Q: What are the two sequences?

A: The target is a cyclic diguanosine monophosphate-binding protein from a Gammaproteobacteria bacterium: MPDPANDRRRFHRIATDKPVTVSSNGEQHTGVVLDVSLRGMLFTANDGWLPAPGTAIEARIAIDGDVHGINMSGTVAHVEQDNIGLLCTSIDVDSATTLKRMVELNLGDHALLERDLIELVHD

The starting design is a 78-residue minibinder: SFYYYPANFPYDKNGRQFVRRGYEILSKLDESDENYQEFKEYIEEFEREAKENGKISADDLWPFLYYLDIYERVAARQ

This is the structural model for those sequences.
């Protein structure tokens, strides 16, 4: 049935393998993101950390060797095997913008966005 | 794979910054430009709804981020 990739405007999620650092209760854990969207992320912790649902987390997803990053915070929604699901409840503006650009580039929307901008400005 | 949950950003704790960024970008646009009025009206409507709801849904935030990016690029050319 419908390919989720064909509804790009309603599914703002991308698969990635970016490094992430999470902080919870004064402890840091490094890990790997499996997918991310404005709603949150799915990740694994390198040290095997398995938090309880409801745990507060602050996360930074490293991009370009951590030159750029996505900072988001929220709570653990679920843990399945080694996969930890974070529900995002706070994200700063620059991080949200970076995330949107990553999603659009991954889905091929970057060229369409620039084309729309040109049409808005020059007509 | 990844779960689908509604995500909402409380206005006072998090959401206000998006509105403030909108006005920051607006201040860089030429006030006589038609893009100025269009963006200003969009920010004001976004702000009004966010205040009424006390929060911004991810579904409403996503298109707003699109317009922040567009108008920031417009401002950079002025």
């Amino acid at each position: 049935m419908p390919d989720p990739a064909n509804d790009r405007r309603r599914f703002h999620r991308i698969a990635t393998d970016k490094p992430v650092t999470v902080s919870s209760n004064g402890e840091q854990h490094t890990g790997v993101v499996l997918d991310v969207s404005l709603r949150g992320m799915l990740f694994t912790a390198n040290d095997g950390w398995l938090p309880a649902p409801g745990t507060a987390i602050e996360a930074r997803i490293a991009i370009d060797g951590d030159v750029h990053g996505i900072n988001m915070s929220g709570t653990v929604a679920h843990v399945e095997q080694d996969n930890i699901g974070l529900l995002c409840t706070s994200i700063d503006v620059d991080s949200a913008t970076t995330l949107k650009r990553m999603v659009e580039l991954n889905l091929g929307d970057h060229a369409l966005l620039e084309r729309d901008l040109i049409e808005l400005v020059h007509d | 794979s990844f779960y689908y949950y509604p995500a909402n950003f409380p206005y006072d704790k998090n959401g206000r910054q998006f509105v403030r960024r909108g006005y920051e970008i607006l201040s860089k646009l030429d006030e006589s430009d038609e893009n100025y009025q269009e963006f200003k009206e969009y920010i004001e409507e976004f702000e009004r709804e966010a205040k009424e709801n006390g929060k911004i849904s991810a579904d409403d935030l996503w298109p707003f981020l699109y317009y922040l990016d567009i108008y920031e690029r417009v401002a950079a050319r002025q």

All structures and binding verdicts here come from computation, not measurement.

Q: Where does the binder sit?

A: Its first helix meets target residues I91 to A96, and its strand residue F9 lies against target L38 and C88 to I91. Its third helix runs from target L38 and R39 past K100 and V103 to E114 and L117.

Q: What happens to binding in the R77→W mutant?

A: It likely goes down. Binder R77, late in the third helix, only brushes target V121 and H122, and tryptophan finds no lasting partner. Binder F2 also leaves target G40 and M41, and binder F18 leaves target I91, so the cost may be indirect.

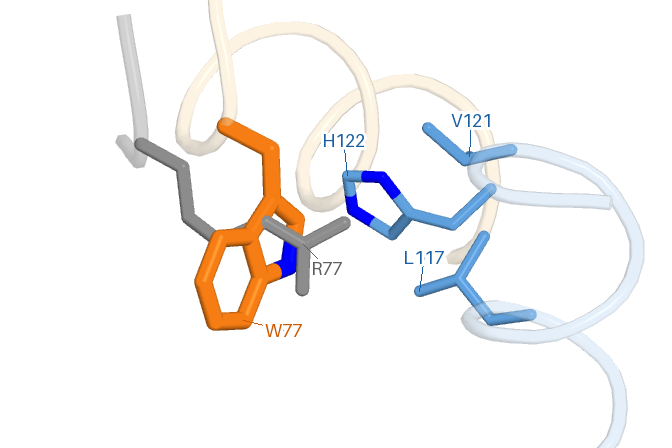
R77→W near target L117, V121 and H122, with the old side chain gray, the new one orange and target residues blue. The close-ups each come from a single predicted structure, whose polar contacts are dashed; a bond that most other predictions lack is treated as absent in the text.

Q: How do D59→Y and R77→E together affect recognition of the target?

A: Predicted recognition suffers badly. Binder D59, in the third helix, forms a salt bridge with target R39 that neutral tyrosine cannot keep, while R77→E reverses a charge at the rim. The mutant has no reliable placement, and either mutation could be responsible.

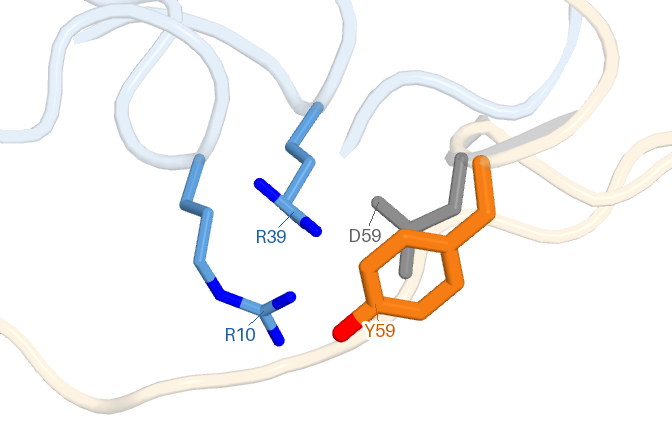
D59→Y, overlaid on the earlier pose, with target R10 and R39.

Q: Does R21→N compromise binding relative to the current lead?

A: Yes, severely, according to the prediction. Binder R21, in the first helix, rests against target V93 and pairs its charge with target D94. Asparagine is short and neutral, probably unsuited to either job, and no dependable pose emerges.

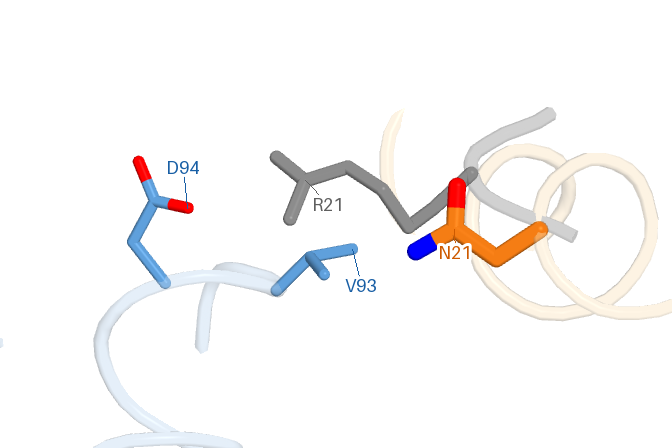
R21→N with target V93 and D94.

Q: How's binding affected by P10→S?

A: Positively, in the model, so this becomes the current lead. Binder P10 grazes target T89, and serine makes no steady contact, so contacts don't explain the gain. Serine may suit this strand better, since proline restricts the backbone and lacks an amide hydrogen.

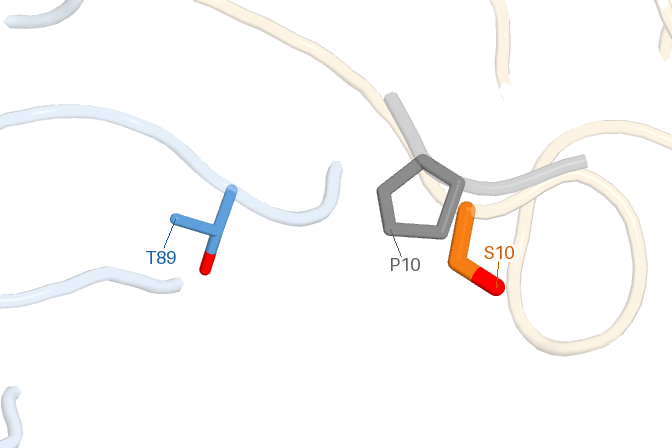
P10→S with target T89.

Q: Is Q17→L with Y71→L a help, a hindrance or neither?

A: A large predicted hindrance. Binder Q17, in the first helix, lies against target D92 and V93 and hydrogen-bonds to the V93 backbone, which leucine's side chain cannot do. Binder Y71, in the third helix, has no stable target contact. The mutant cannot be placed confidently; the lost bond is a plausible cause, but the mutations aren't separated.

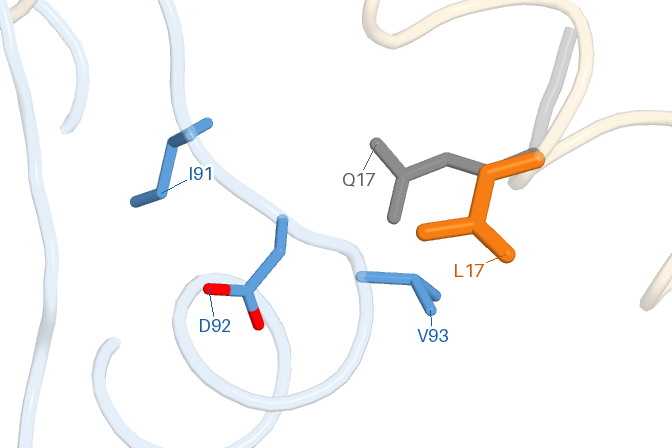
Q17→L, overlaid on the earlier pose, with target I91, D92 and V93.

Q: If the N14→V mutant were built, would it beat the current lead?

A: Most likely, yes, by prediction, and it takes over with S10 retained. Binder N14, in the loop before the first helix, touches target S90 and hydrogen-bonds to the backbone of target I91. Valine keeps only the S90 contact, while binder Y66 picks up target P4. The bond appears dispensable, perhaps because burying a polar amide costs about as much as it returns.

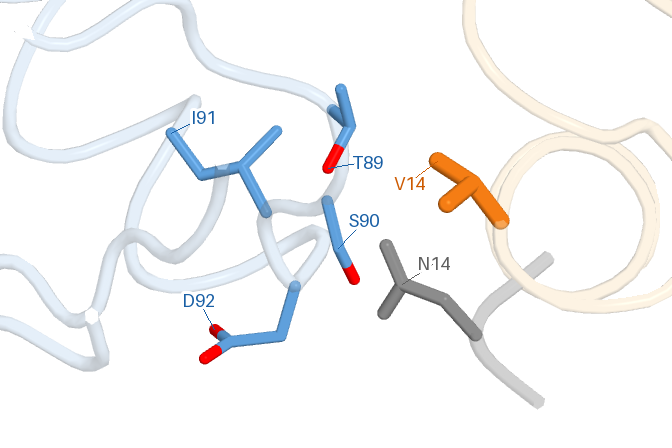
N14→V with target T89, S90, I91 and D92.

Q: What happens to binding with S1→D and Y5→F?

A: It likely stays put, so neither is kept. In the binder's opening loop, D1 gains a salt bridge with target R13, where serine had no partner. Binder Y5 has a backbone hydrogen bond to target R39 and leans on target A77 and L87; phenylalanine only skims R39 and L87. The pose moves, bringing binder E34 and N35 to target H122, and gains may offset losses.

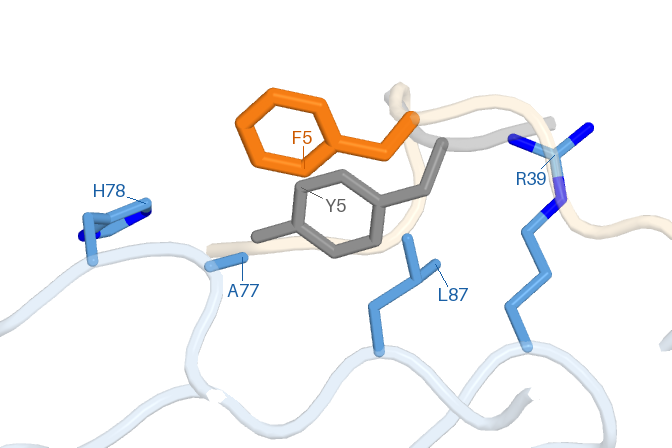
Y5→F with target R39, A77, H78 and L87.

Q: What does W62→F do to recognition?

A: Modelled recognition suffers greatly. Binder W62, in the third helix, spans target H12, L38, L99, K100 and V103. In a shifted pose, phenylalanine keeps L38 and K100 and meets target R10 and F11, but loses the rest. The smaller ring seems unable to fill this largely hydrophobic patch.

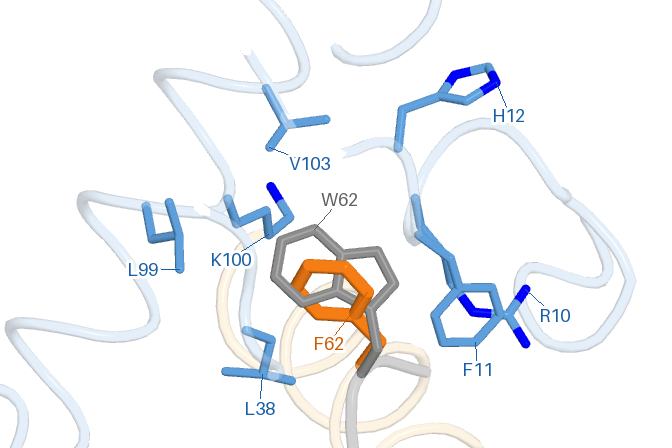
W62→F with target R10, F11, H12, L38, L99, K100 and V103.

Q: Does R21→I compromise binding?

A: Yes, the predicted loss is large, with no trustworthy pose. Isoleucine could in principle suit target V93, but cannot replace binder R21's salt bridge to target D94. Hydrophobicity alone appears insufficient here.

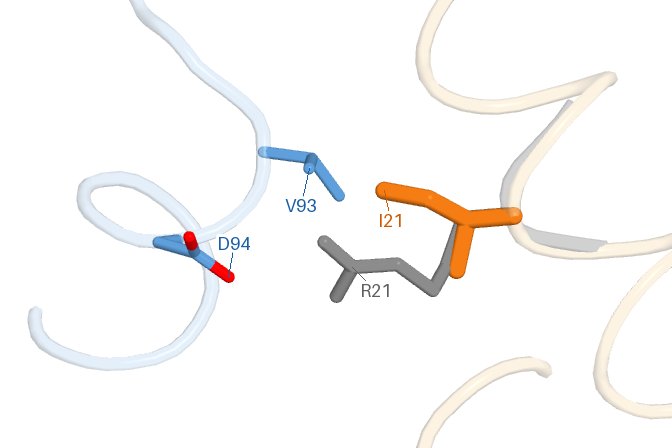
R21→I, overlaid on the earlier pose, with target V93 and D94.

Q: How's binding affected by N35→D?

A: It isn't, really, in the prediction, and the lead stands. Binder N35, in the second helix, only grazes target M1, and aspartate has no regular partner. Binder D59 loses touch with target F11 at no evident cost.

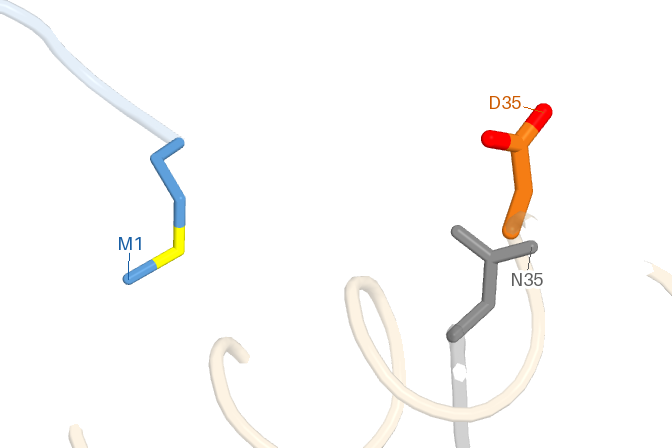
N35→D with target M1.

Q: What's the verdict on D69→E with Y71→W?

A: A predicted hindrance. Either acid at binder position 69, in the third helix, bridges to target K100 and R101 while sitting near the like charge of target E104. Tryptophan loses binder Y71's faint touch on target M1. These contacts don't explain the decline or single out either mutation.

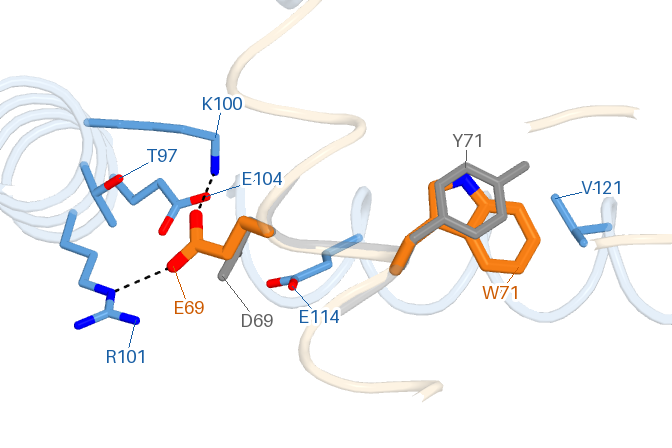
D69→E and Y71→W, with the old binder overlaid on the new pose, near target K100, R101, E104 and V121.

Q: Would an R21→Q mutant beat the current lead?

A: Probably not; it is expected to fall short. Glutamine still rests on target V93, but the salt bridge to target D94 goes and the pose shifts. The drop is milder than with asparagine or isoleucine, suggesting that a longer, flexible side chain does part of arginine's job while the charge still matters.

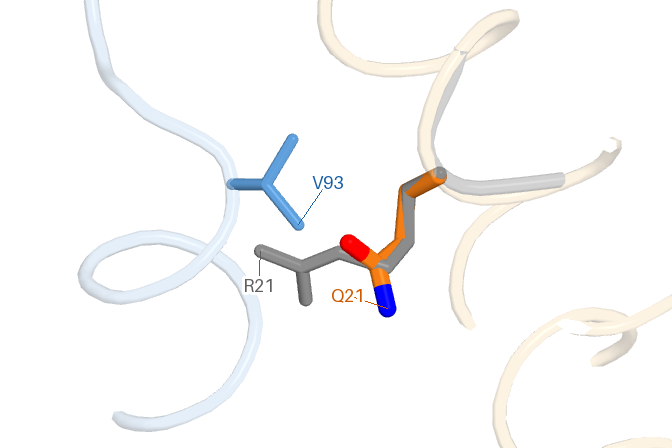
R21→Q, with the old binder overlaid on the new pose, beside target V93.

Q: What happens to binding with P63→I and Y66→H?

A: It likely goes up, and both join S10 and V14 in the current lead. The pose adjusts, and binder position 63 trades a glancing contact with target R8 for one with target R9. Histidine at 66 keeps tyrosine's contact with target K100 but drops target P4. Removing a proline may steady the third helix, though neither mutation can be credited alone.

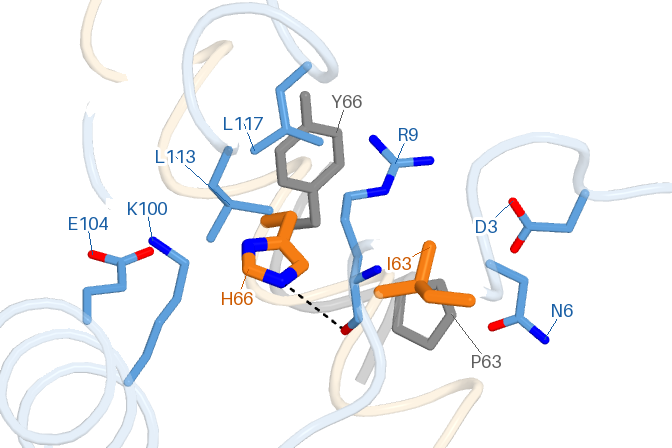
P63→I and Y66→H with target R9, K100, E104, L113 and L117.

Q: How does E34→P affect recognition?

A: Predicted recognition looks essentially the same, so the mutation is left out. Binder E34, in the second helix, lies against target H122, and proline gives up that contact. This touch near the target's end seems to contribute little.

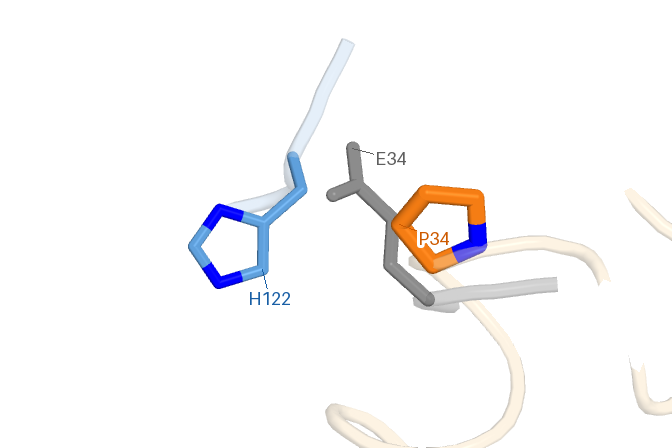
E34→P with target H122.

Q: Does Y4→N compromise binding?

A: No, it matches the current lead in the model, and the lead stays. Neither side chain at this binder loop position holds on to the target. Binder F2 gains a contact with target L42 without apparent benefit.

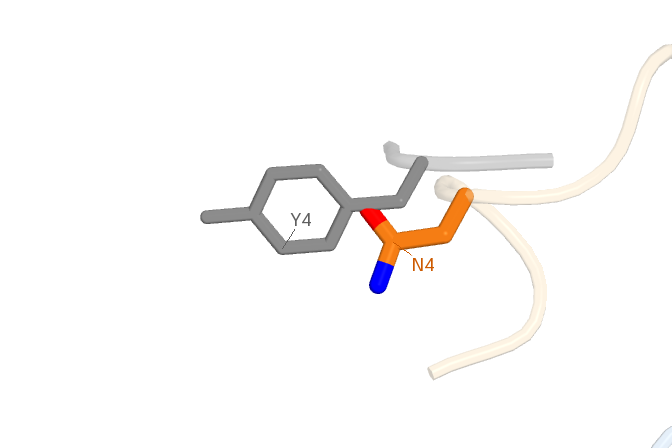
Y4→N, with no target residue near enough to be drawn.

Q: How's binding affected by F2→L with I56→A?

A: Computed binding hardly changes, so neither is adopted. Binder F2 has no steady contact in the current lead, whereas leucine settles against target G40, M41 and G85 to L87. Binder position 56, in the second strand, has no steady contact either way. Meanwhile binder F18 leaves target D92 and binder L61 leaves target L38, possibly cancelling the new packing.

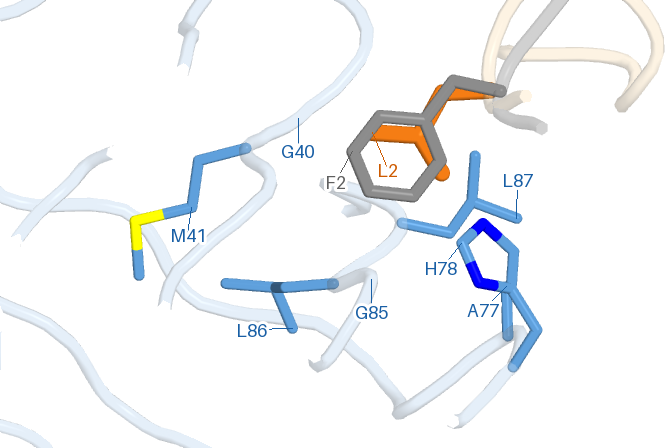
F2→L with target G40, M41, G85, L86 and L87.

Q: Is W62→Q a help, a hindrance or neither?

A: A hindrance, as predicted binding falls. Binder W62 here covers target F11, L38, K100 and V103. Glutamine keeps the first two and hydrogen-bonds to the backbone of target R10, but loses K100 and V103. Both replacements miss V103, suggesting that tryptophan's reach matters. Glutamine's new bond may soften its loss, though phenylalanine's larger drop comes from a different lead.

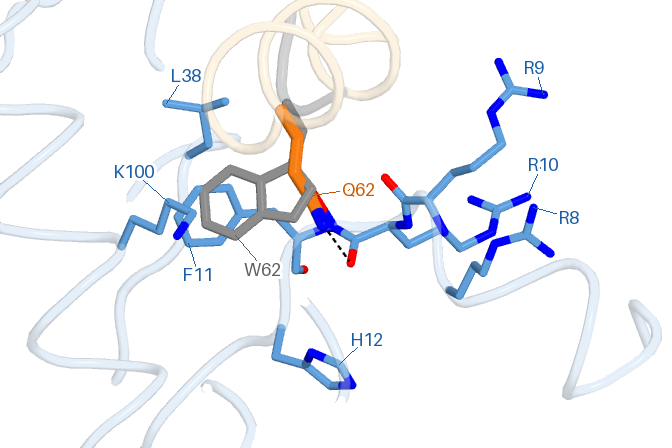
W62→Q with target R10, F11, L38 and K100.

Q: Which design is best overall?

A: The one carrying P10→S, N14→V, P63→I and Y66→H. It has a confidently modelled interface and is predicted to bind far better than the start: SFYYYPANFSYDKVGRQFVRRGYEILSKLDESDENYQEFKEYIEEFEREAKENGKISADDLWIFLHYLDIYERVAARQ

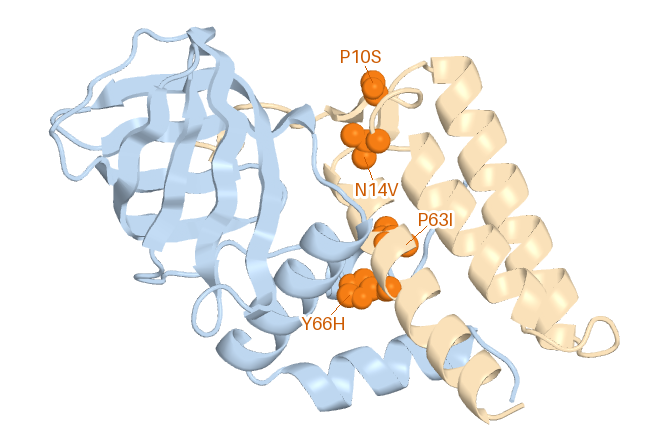
The final complex, with the target pale blue, the binder pale orange and the side chains that differ from the start as orange spheres.

Q: What does this target want from a binder?

A: The clearest preferences in the predictions are for a long, positive side chain at binder position 21, reaching past target V93 to D94, and for tryptophan at 62, spanning target F11, L38, K100 and V103.

The best model also places binder F9, F18, L61, L65 and I70 against largely nonpolar target surface, including L38, V93, A96 and L117, and pairs binder D69 with target K100 and binder R73 with target E114. Binder Q17 bonds to the target's V93 backbone. None of these is mutated alone, so their importance is less certain.

The predictions favor serine over proline at binder position 10, valine at 14, and I63 together with H66. They disfavor a neutral residue at 21, a smaller one at 62 and tryptophan at 77, and extra contacts from the binder's opening loop bring no net gain in these mutants.